# Mutating an antibody Fv against an Alba-like domain protein

The target is a DNA/RNA-binding protein Alba-like domain-containing protein from Magnoliopsida.

Target sequence: MSGDKAVVQAGGDAQQQKPGAGNRIQVSSSKKPLFFYVNLAKRYMQQHGDVELSALGLAISTVVTIAEILKNNDFAVEKKIRTSTVEISDEMRGRSIQKAKIEILLGKTDKFDELMAASAGEATAGDSEEQS

Starting binder, numbered sequentially along each chain: VH: QVQLQQSDAELVKPGASVKISCKASGYTFTKSVMHWAKQKPEQGLEWIGYIYPKSGSTKYNEKFKGKATLTADKSSSTAYMQLNSLTSEDSAVYFCKRSQKDHWGQGTTLTVSS VL: DIQMTQSPASLSVSVGETVTITCRASENIFFEVAWYQQKQGKSPQLLVYAAANLADGVPSRFSGSGSGTQYSLKINSLQSEDFGSYYCQHNYGGYVTFGGGTRLEIK

Structure prediction before any mutation:
């Protein structure tokens, strides 16, 4: 009689109530251009090894496009794809709506570091070690 | 302050080889690739290839395979390009360029003359 | 090899005008485009990278745009120091090809 345990509740809602984790990008239907997200994803992979992209509804196509760009340029491998349906509360209207959600985990290729080193014009963080 | 200092202009005879140097300072040499480009008067820029000093990995424009050899010395932060079997078509200004930031060498003029 | 076709080859314009230079790649290059300015006798200087990001110190009158196979550099309100040659460049897959260049001359 363990099937109705709070395991679902303890497993954390699959809807990913994530705080702003350092390697996660939530792509919105904002007006940010596609290259912004591509460059941010590269930076996160450089810093953390992996990047997780997520989006709801109409922004899903943008996340897929970002992932495709990174894979076609040999920056990333797809480690995991997860799809789900989430309910979004609209307190002003007193209802909830369902939206599709995608999450894509991308990891670095073995070519990533060289390709990042070969890229034009990317700002180098001031955290590089002292040259000796 | 980043600097890419290339070796002096060269005047050489056909059939010879030349080795052009590019000494880097002011950044971590192994965190960028070093590109090389060719520019003839009245012609545009032509990419030769790059070297990634961290690993020694190279990539070449197919047109320059066999003509150019790219090397790097991490201890002196210096990239090198050797051009073999020189002809008058190799007369040009050659640039090194750091990737990721806009840092170019001053150019090295190569004149191949009989 | 991905080819980069740059147009126009030359342009004669006055200070204060707006200029657009275009590059077409022979296949999709996925925003892996840079734009350079070169003054006569000097090394090229980066203006735009990753299709639309301005390099450090580049004035906001420069902007890049485009997607897929077609990309543009726009110069608003041209200044006297903007005359020179301009090159697009792809760096897709770590390989590099420059466009043929655009000479921007004062009218």
């Amino acid at each position: 009689m363990s099937g109705d345990k709070a395991v679902v509740q303890a497993g954390g809602d699959a809807q990913q109530q994530k705080p702003g984790a350092g390697n996660r990008i939530q792509v919105s239907s904002s007006k940010k251009p596609l290259f912004f997200y591509v460059n941010l994803a590269k930076r996160y992979m450089q810093q953390h090894g992996d990047v997780e992209l997520s989006a709801l509804g109409l922004a899903i196509s943008t996340v897929v496009t970002i992932a495709e760009i990174l894979k076609n340029n040999d920056f990333a491998v797809e480690k995991k794809i997860r799809t789900s349906t989430v309910e979004i509360s609209d307190e002003m209207r007193g209802r909830s709506i369902q939206k599709a959600k995608i999450e894509i985990l991308l990891g670095k290729t073995d070519k990533f570091d060289e390709l990042m080193a070969a890229s034009a014009g990317e700002a180098t963080a001031g955290d590089s070690e002292e040259q000796s | 302050q980043v600097q890419l200092q290339q070796s002096d202009a060269e005047l050489v005879k056909p059939g010879a080889s030349v080795k052009i140097s590019c000494k880097a300072s002011g950044y971590t040499f192994t965190k960028s690739v070093m590109h090389w480009a060719k520019q003839k008067p009245e012609q545009g820029l032509e990419w030769i290839g790059y070297i990634y000093p961290k690993s020694g990995s190279t990539k070449y424009n197919e047109k320059f395979k066999g003509k150019a050899t790219l090397t790097a010395d991490k201890s002196s932060s210096t990239a090198y390009m050797q051009l073999n079997s020189l002809t008058s078509e190799d007369s040009a200004v050659y640039f090194c360029k750091r990737s990721q930031k806009d840092h170019w060498g001053q150019g090295t003029t190569l004149t191949v003359s009989s | 090899d991905i080819q980069m076709t740059q147009s126009p080859a030359s342009l004669s314009v006055s200070v204060g005008e707006t200029v657009t230079i275009t590059c077409r790649a022979s296949e999709n290059i996925f925003f892996e485009v840079a734009w350079y300015q070169q003054k006569q006798g000097k090394s090229p200087q980066l203006l735009v990278y990753a299709a639309a990001n301005l390099a450090d110190g580049v004035p906001s009158r420069f902007s890049g745009s485009g997607s897929g196979t077609q990309y543009s550099l726009k110069i608003n309100s041209l200044q006297s120091e903007d005359f020179g040659s301009y090159y697009c460049q792809h760096n897709y897959g770590g390989y590099v090809t420059f466009g043929g260049g655009t000479r921007l001359e004062i009218k």

All structures, gains, losses and neutral effects described here are computed estimates, not measurements.

## Mutant 1

Relative to the starting design, Y to R at VH position 52 makes the predicted interaction weaker. This CDR-H2 tyrosine lies against target helix residues D113, E114 and A117, whereas arginine only hydrogen-bonds to the D113 backbone. VH Y50 also loses target E114, and new contacts, including a salt bridge from VH K59, apparently fail to compensate. Tyrosine is retained.

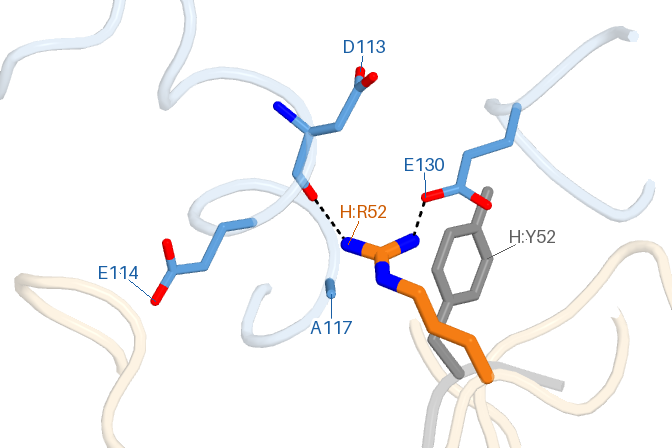
Y (gray) to R (orange) at VH position 52, with target D113, E114 and A117 (blue) and the old binder superimposed on the new pose. These views use one predicted model apiece and draw its polar contacts as dashes; some don't hold up in repeat predictions, and the text doesn't count them.

## Mutant 2

Following S to F at VH position 57 and Y to H at VL position 92, the binder is predicted to bind far more weakly. The original residues hydrogen-bond to target E114 and the target N72 backbone, respectively. Phenylalanine lacks serine's hydroxyl, but the mutant cannot be placed reliably, so the cause is uncertain. Neither mutation is kept.

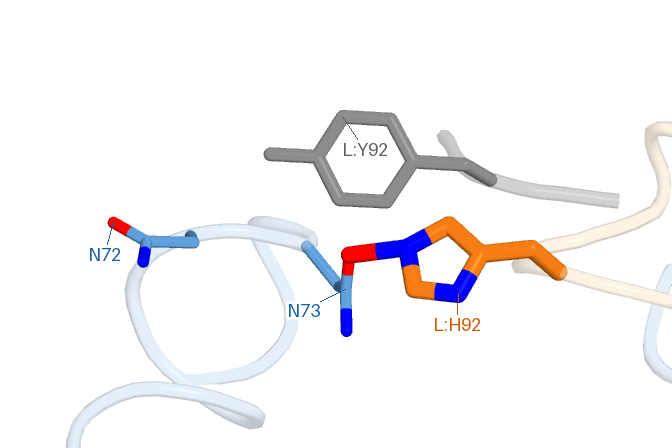
Y to H at VL position 92, with target N72 and N73.

## Mutant 3

When Q to D at VH position 100 and Y to K at VL position 92 enter the binder, predicted affinity holds. Aspartate gives up glutamine's hydrogen bonds to the target backbone at M116, S119, G121 and E122, while lysine only grazes target N72 and N73. The contacts do not explain why these losses are tolerated. The starting design stays.

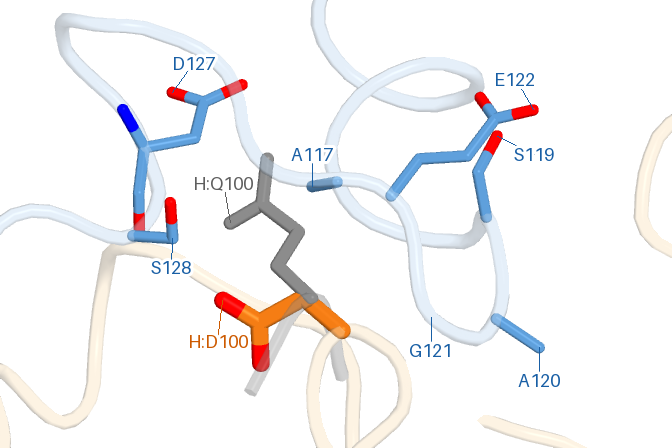
Q to D at VH position 100, with target G121, E122 and D127.

## Mutant 4

Introducing T to H at VH position 28 and F to Y at VL position 31 leaves computed affinity about unchanged. Histidine adds only glancing contact with target E130 and Q131. Tyrosine covers target L34 and I69 as phenylalanine does, suggesting that either ring suits this hydrophobic patch. Neither is carried forward.

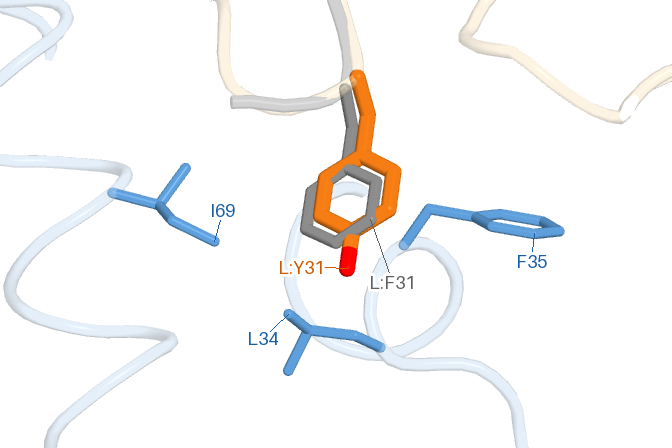
F to Y at VL position 31, with target L34, F35 and I69.

## Mutant 5

Relative to the starting design, F to Y at VL position 30 with N to Y at VL position 91 makes the modelled interaction stronger. In CDR-L3, asparagine only brushes the target, whereas tyrosine rests against target loop residues S119 and A120. VL Y30 keeps target I69 but loses N72. The added ring at 91 is the likelier contributor, although neither mutation is isolated. This becomes the best design so far.

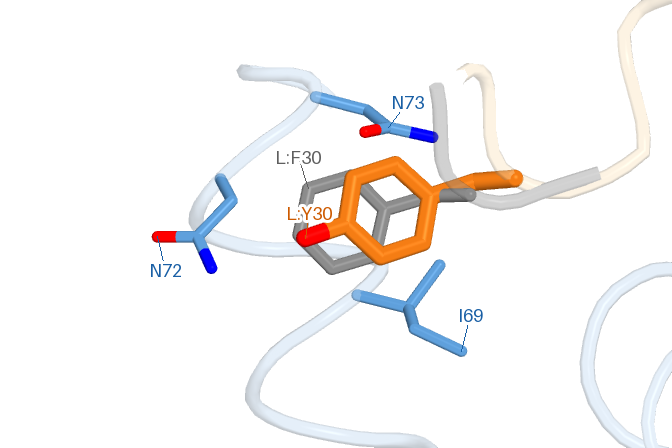
F to Y at VL position 30, with target I69, N72 and N73.

## Mutant 6

Following Y to I at VH position 52 and Y to S at VL position 91, the binder is expected to bind more weakly. Isoleucine loses target E114 and scarcely reaches A117, while serine meets target A118 instead of S119 and A120. Removing two broad aromatic surfaces plausibly loosens the fit, and both tyrosines stay.

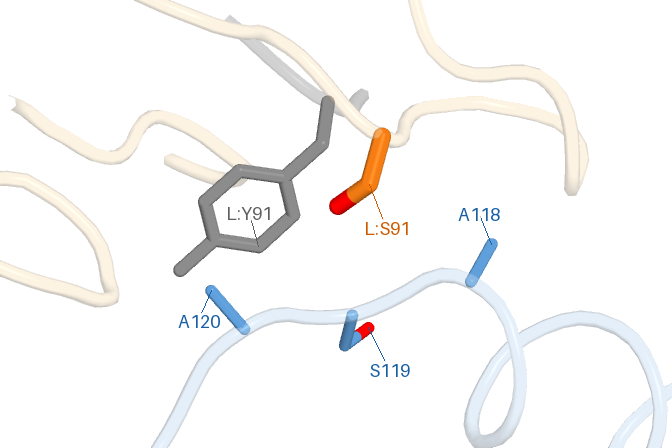
Y to S at VL position 91, with target A118, S119 and A120.

## Mutant 7

When S to T at VH position 55 and F to D at VL position 31 are made, predicted affinity falls. Threonine loses only a marginal contact with target E114. Aspartate abandons target L34 and F35, probably because a short, charged side chain suits these hydrophobic residues poorly. The pair is discarded.

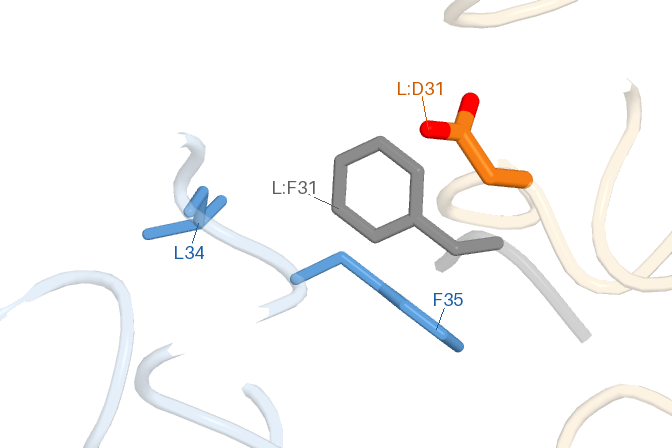
F to D at VL position 31, with target L34 and F35.

## Mutant 8

Introducing K to G at VH position 31 leaves predicted affinity essentially unchanged. Either residue at this CDR-H1 position merely skims target A117, so the lysine side chain appears to contribute little. The mutation is not adopted.

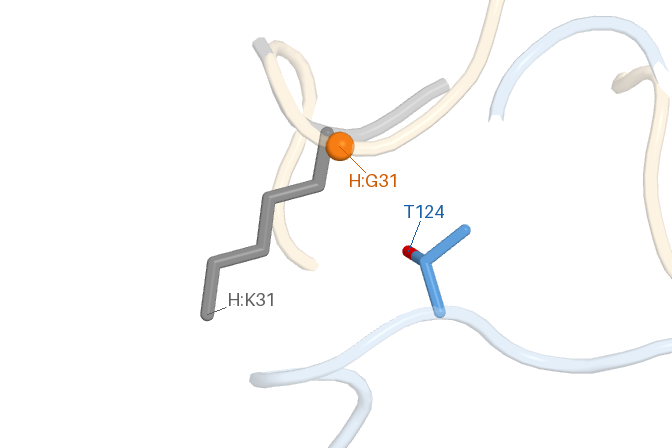
K to G at VH position 31, with target T124.

## Mutant 9

Relative to the best design so far, Y to E at VH position 52 with K to F at VH position 101 makes the predicted interaction far weaker. The tyrosine lies against target E114 and A117, and the lysine forms a salt bridge with target E122. Adding an acid near E114 and removing a base near E122 may spoil the charge match, but no dependable structure emerges to show this. Both are rejected.

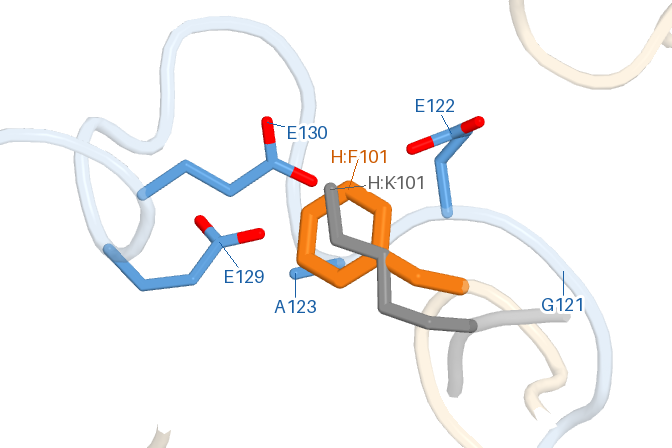
K to F at VH position 101, superimposed on the earlier design's pose, with target G121, E122 and A123.

## Mutant 10

Following S to Y at VH position 55 and S to G at VH position 99, the binder is predicted to bind more strongly. Tyrosine, like the serine before it, makes only light contact near target E114. Glycine surrenders a hydrogen bond to the target A117 backbone, but its CDR-H3 neighbours VH K97 and Q100 gain bonds to the backbones of target A120 and S119, respectively. Glycine may let the loop settle more closely, though the two effects cannot be separated. Both mutations are carried forward.

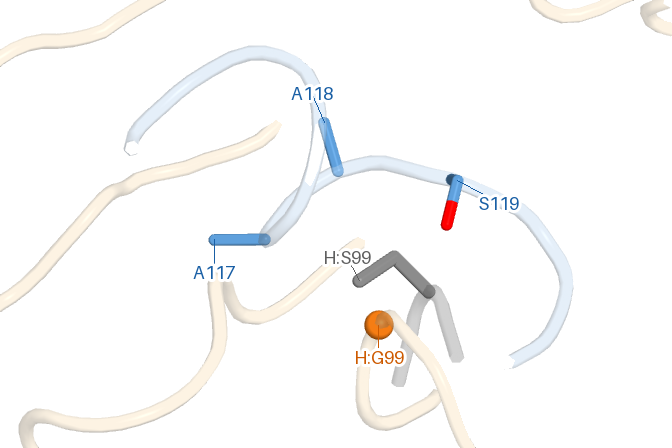
S to G at VH position 99, with target A117, A118 and S119.

## Mutant 11

When Q to I at VH position 100 and Y to N at VL position 91 enter the binder, computed affinity falls. Isoleucine keeps contact with target A117 but has no amide to bond to the M116 backbone. Asparagine largely withdraws from target S119 and A120. Either loss could matter, and neither mutation is kept.

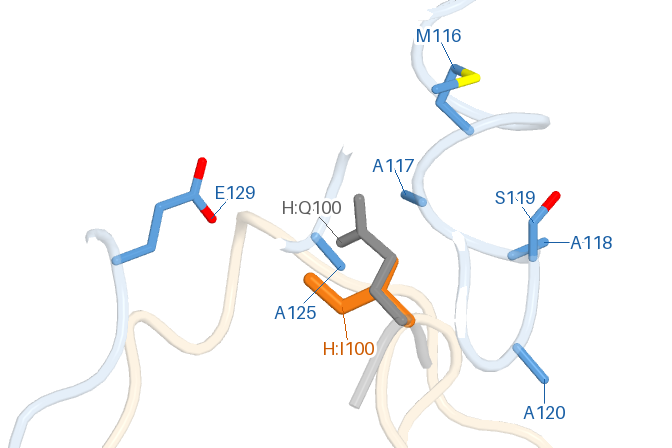
Q to I at VH position 100, with target M116, A117 and S119.

## Mutant 12

Introducing G to H at VH position 26 and Y to A at VL position 91 decreases predicted affinity. Histidine gains contact with target Q131 and S132, but alanine no longer reaches target S119 and A120. Contact at the chain's end seemingly cannot replace the ring, and the pair is dropped.

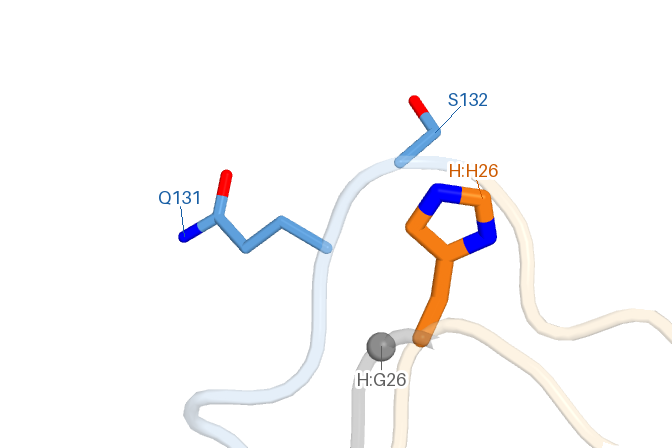
G to H at VH position 26, with target Q131 and S132.

## Mutant 13

Relative to the best design so far, G to N at VH position 26 with Y to H at VH position 52 makes the modelled interaction far weaker. Neither new residue holds a stable target contact. VH V33 also loses target A117 backbone bonding and A118 contact, suggesting that the tyrosine helps seat its neighbours on the helix. Both mutations are discarded.

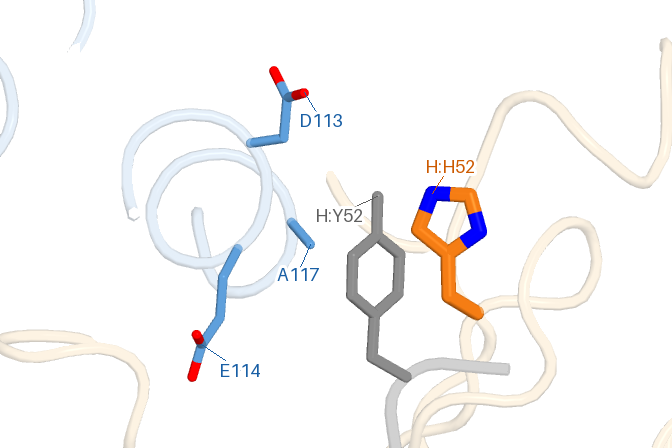
Y to H at VH position 52, with target D113, E114 and A117.

## Mutant 14

Following R to E at VH position 98 and A to S at VL position 50, the binder is expected to bind more weakly. Serine gains a hydrogen bond to target E122, but VH K101 loses its salt bridge there, and VH K97 releases target A120. Neither residue at 98 steadily contacts the target, so any effect of the charge reversal is presumably indirect. Neither mutation is retained.

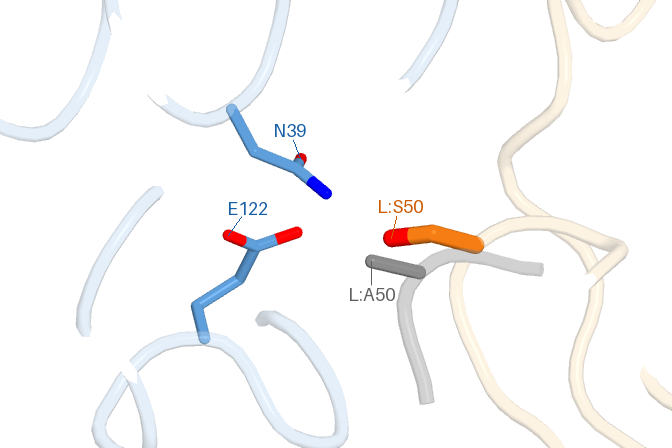
A to S at VL position 50, with target N39 and E122.

## Mutant 15

When G to N at VH position 26 and V to L at VH position 33 are made, predicted affinity falls sharply. The glycine hardly engages the target, whereas the valine fits against target A117 and A118 and shares a backbone hydrogen bond with A117. Leucine may be too bulky, but the mutant's placement is too uncertain to tell. Both are rejected.

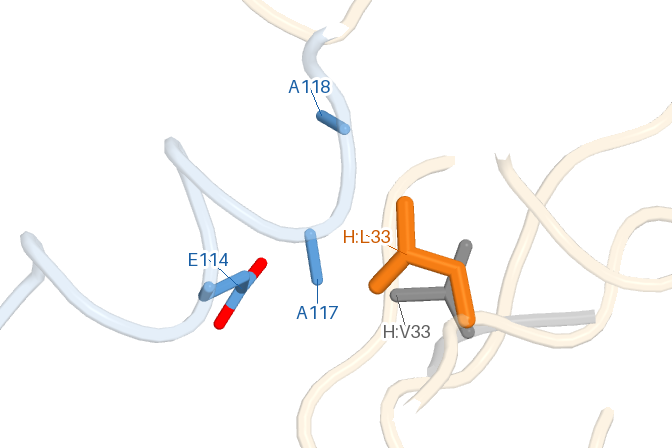
V to L at VH position 33, with target E114, A117 and A118.

## Mutant 16

Introducing Y to S at VH position 52 and Y to W at VL position 30 decreases computed affinity. Tryptophan keeps target I69 and N73, adding contact with N72 and a backbone hydrogen bond to N73. Serine, however, loses target A117 and only grazes E114, which probably outweighs those gains. The pair is set aside.

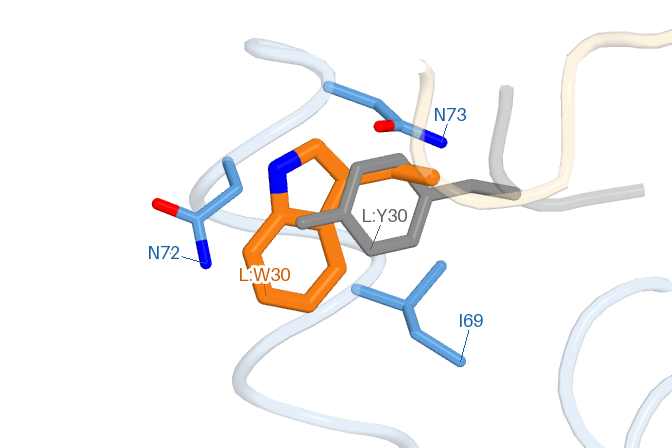
Y to W at VL position 30, with target I69, N72 and N73.

## Mutant 17

Relative to the best design so far, Y to K at VL position 92 makes the predicted interaction stronger. Lysine preserves the hydrogen bond to the target N72 backbone while giving up contact with N73. VL Y30 now bonds to target N73, VL F31 takes over target I69, and VH Q100 gains a bond to target E122 as VH K101 loses its salt bridge. The benefit may come from this rearrangement, and the mutation is kept.

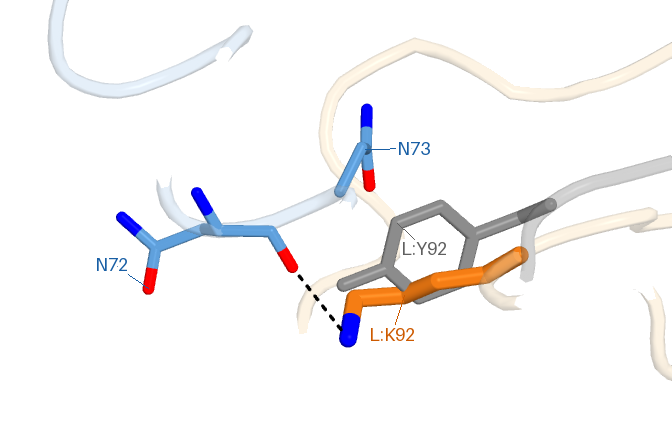
Y to K at VL position 92, with target N72 and N73.

## What the predictions favor

Mutant 17 is the best design overall, with far stronger predicted binding than the start. It carries VH Y55 and G99 with VL Y30, Y91 and K92.

Final sequence: VH: QVQLQQSDAELVKPGASVKISCKASGYTFTKSVMHWAKQKPEQGLEWIGYIYPKYGSTKYNEKFKGKATLTADKSSSTAYMQLNSLTSEDSAVYFCKRGQKDHWGQGTTLTVSS VL: DIQMTQSPASLSVSVGETVTITCRASENIYFEVAWYQQKQGKSPQLLVYAAANLADGVPSRFSGSGSGTQYSLKINSLQSEDFGSYYCQHYKGGYVTFGGGTRLEIK

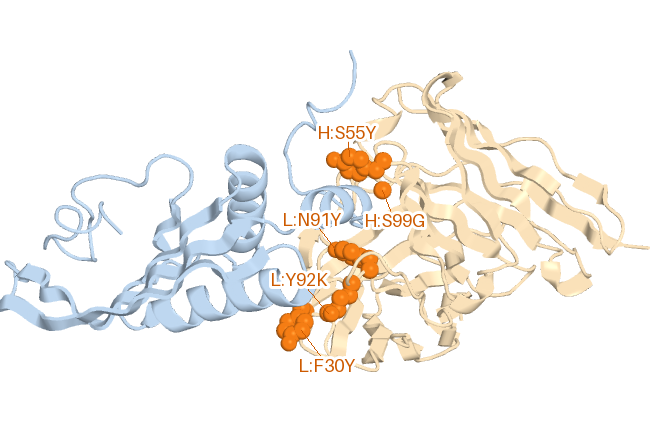
The final complex, with the target pale blue, the binder pale orange and mutated side chains as orange spheres.

Against target E114, A117 and A118, the predictions favor tyrosine at VH 52, supported by VH Y50, a compact V33 and the hydroxyl of S57. Every mutant replacing VH Y52 fares worse, although only arginine is tested alone. Along target S119 to E122, they favor a ring at VL 91, alongside VL Y49, and a CDR-H3 containing G99 that hydrogen-bonds through K97 and Q100. Target L34, F35 and I69 suit an aromatic residue at VL 31, while lysine at VL 92 suits the target N72 backbone.

The models disfavor smaller residues at VL 91, acids at VL 31 or VH 98, and added bulk at VH 33 or 57. These cautions come from paired mutations, so each remains an inference about the individual position.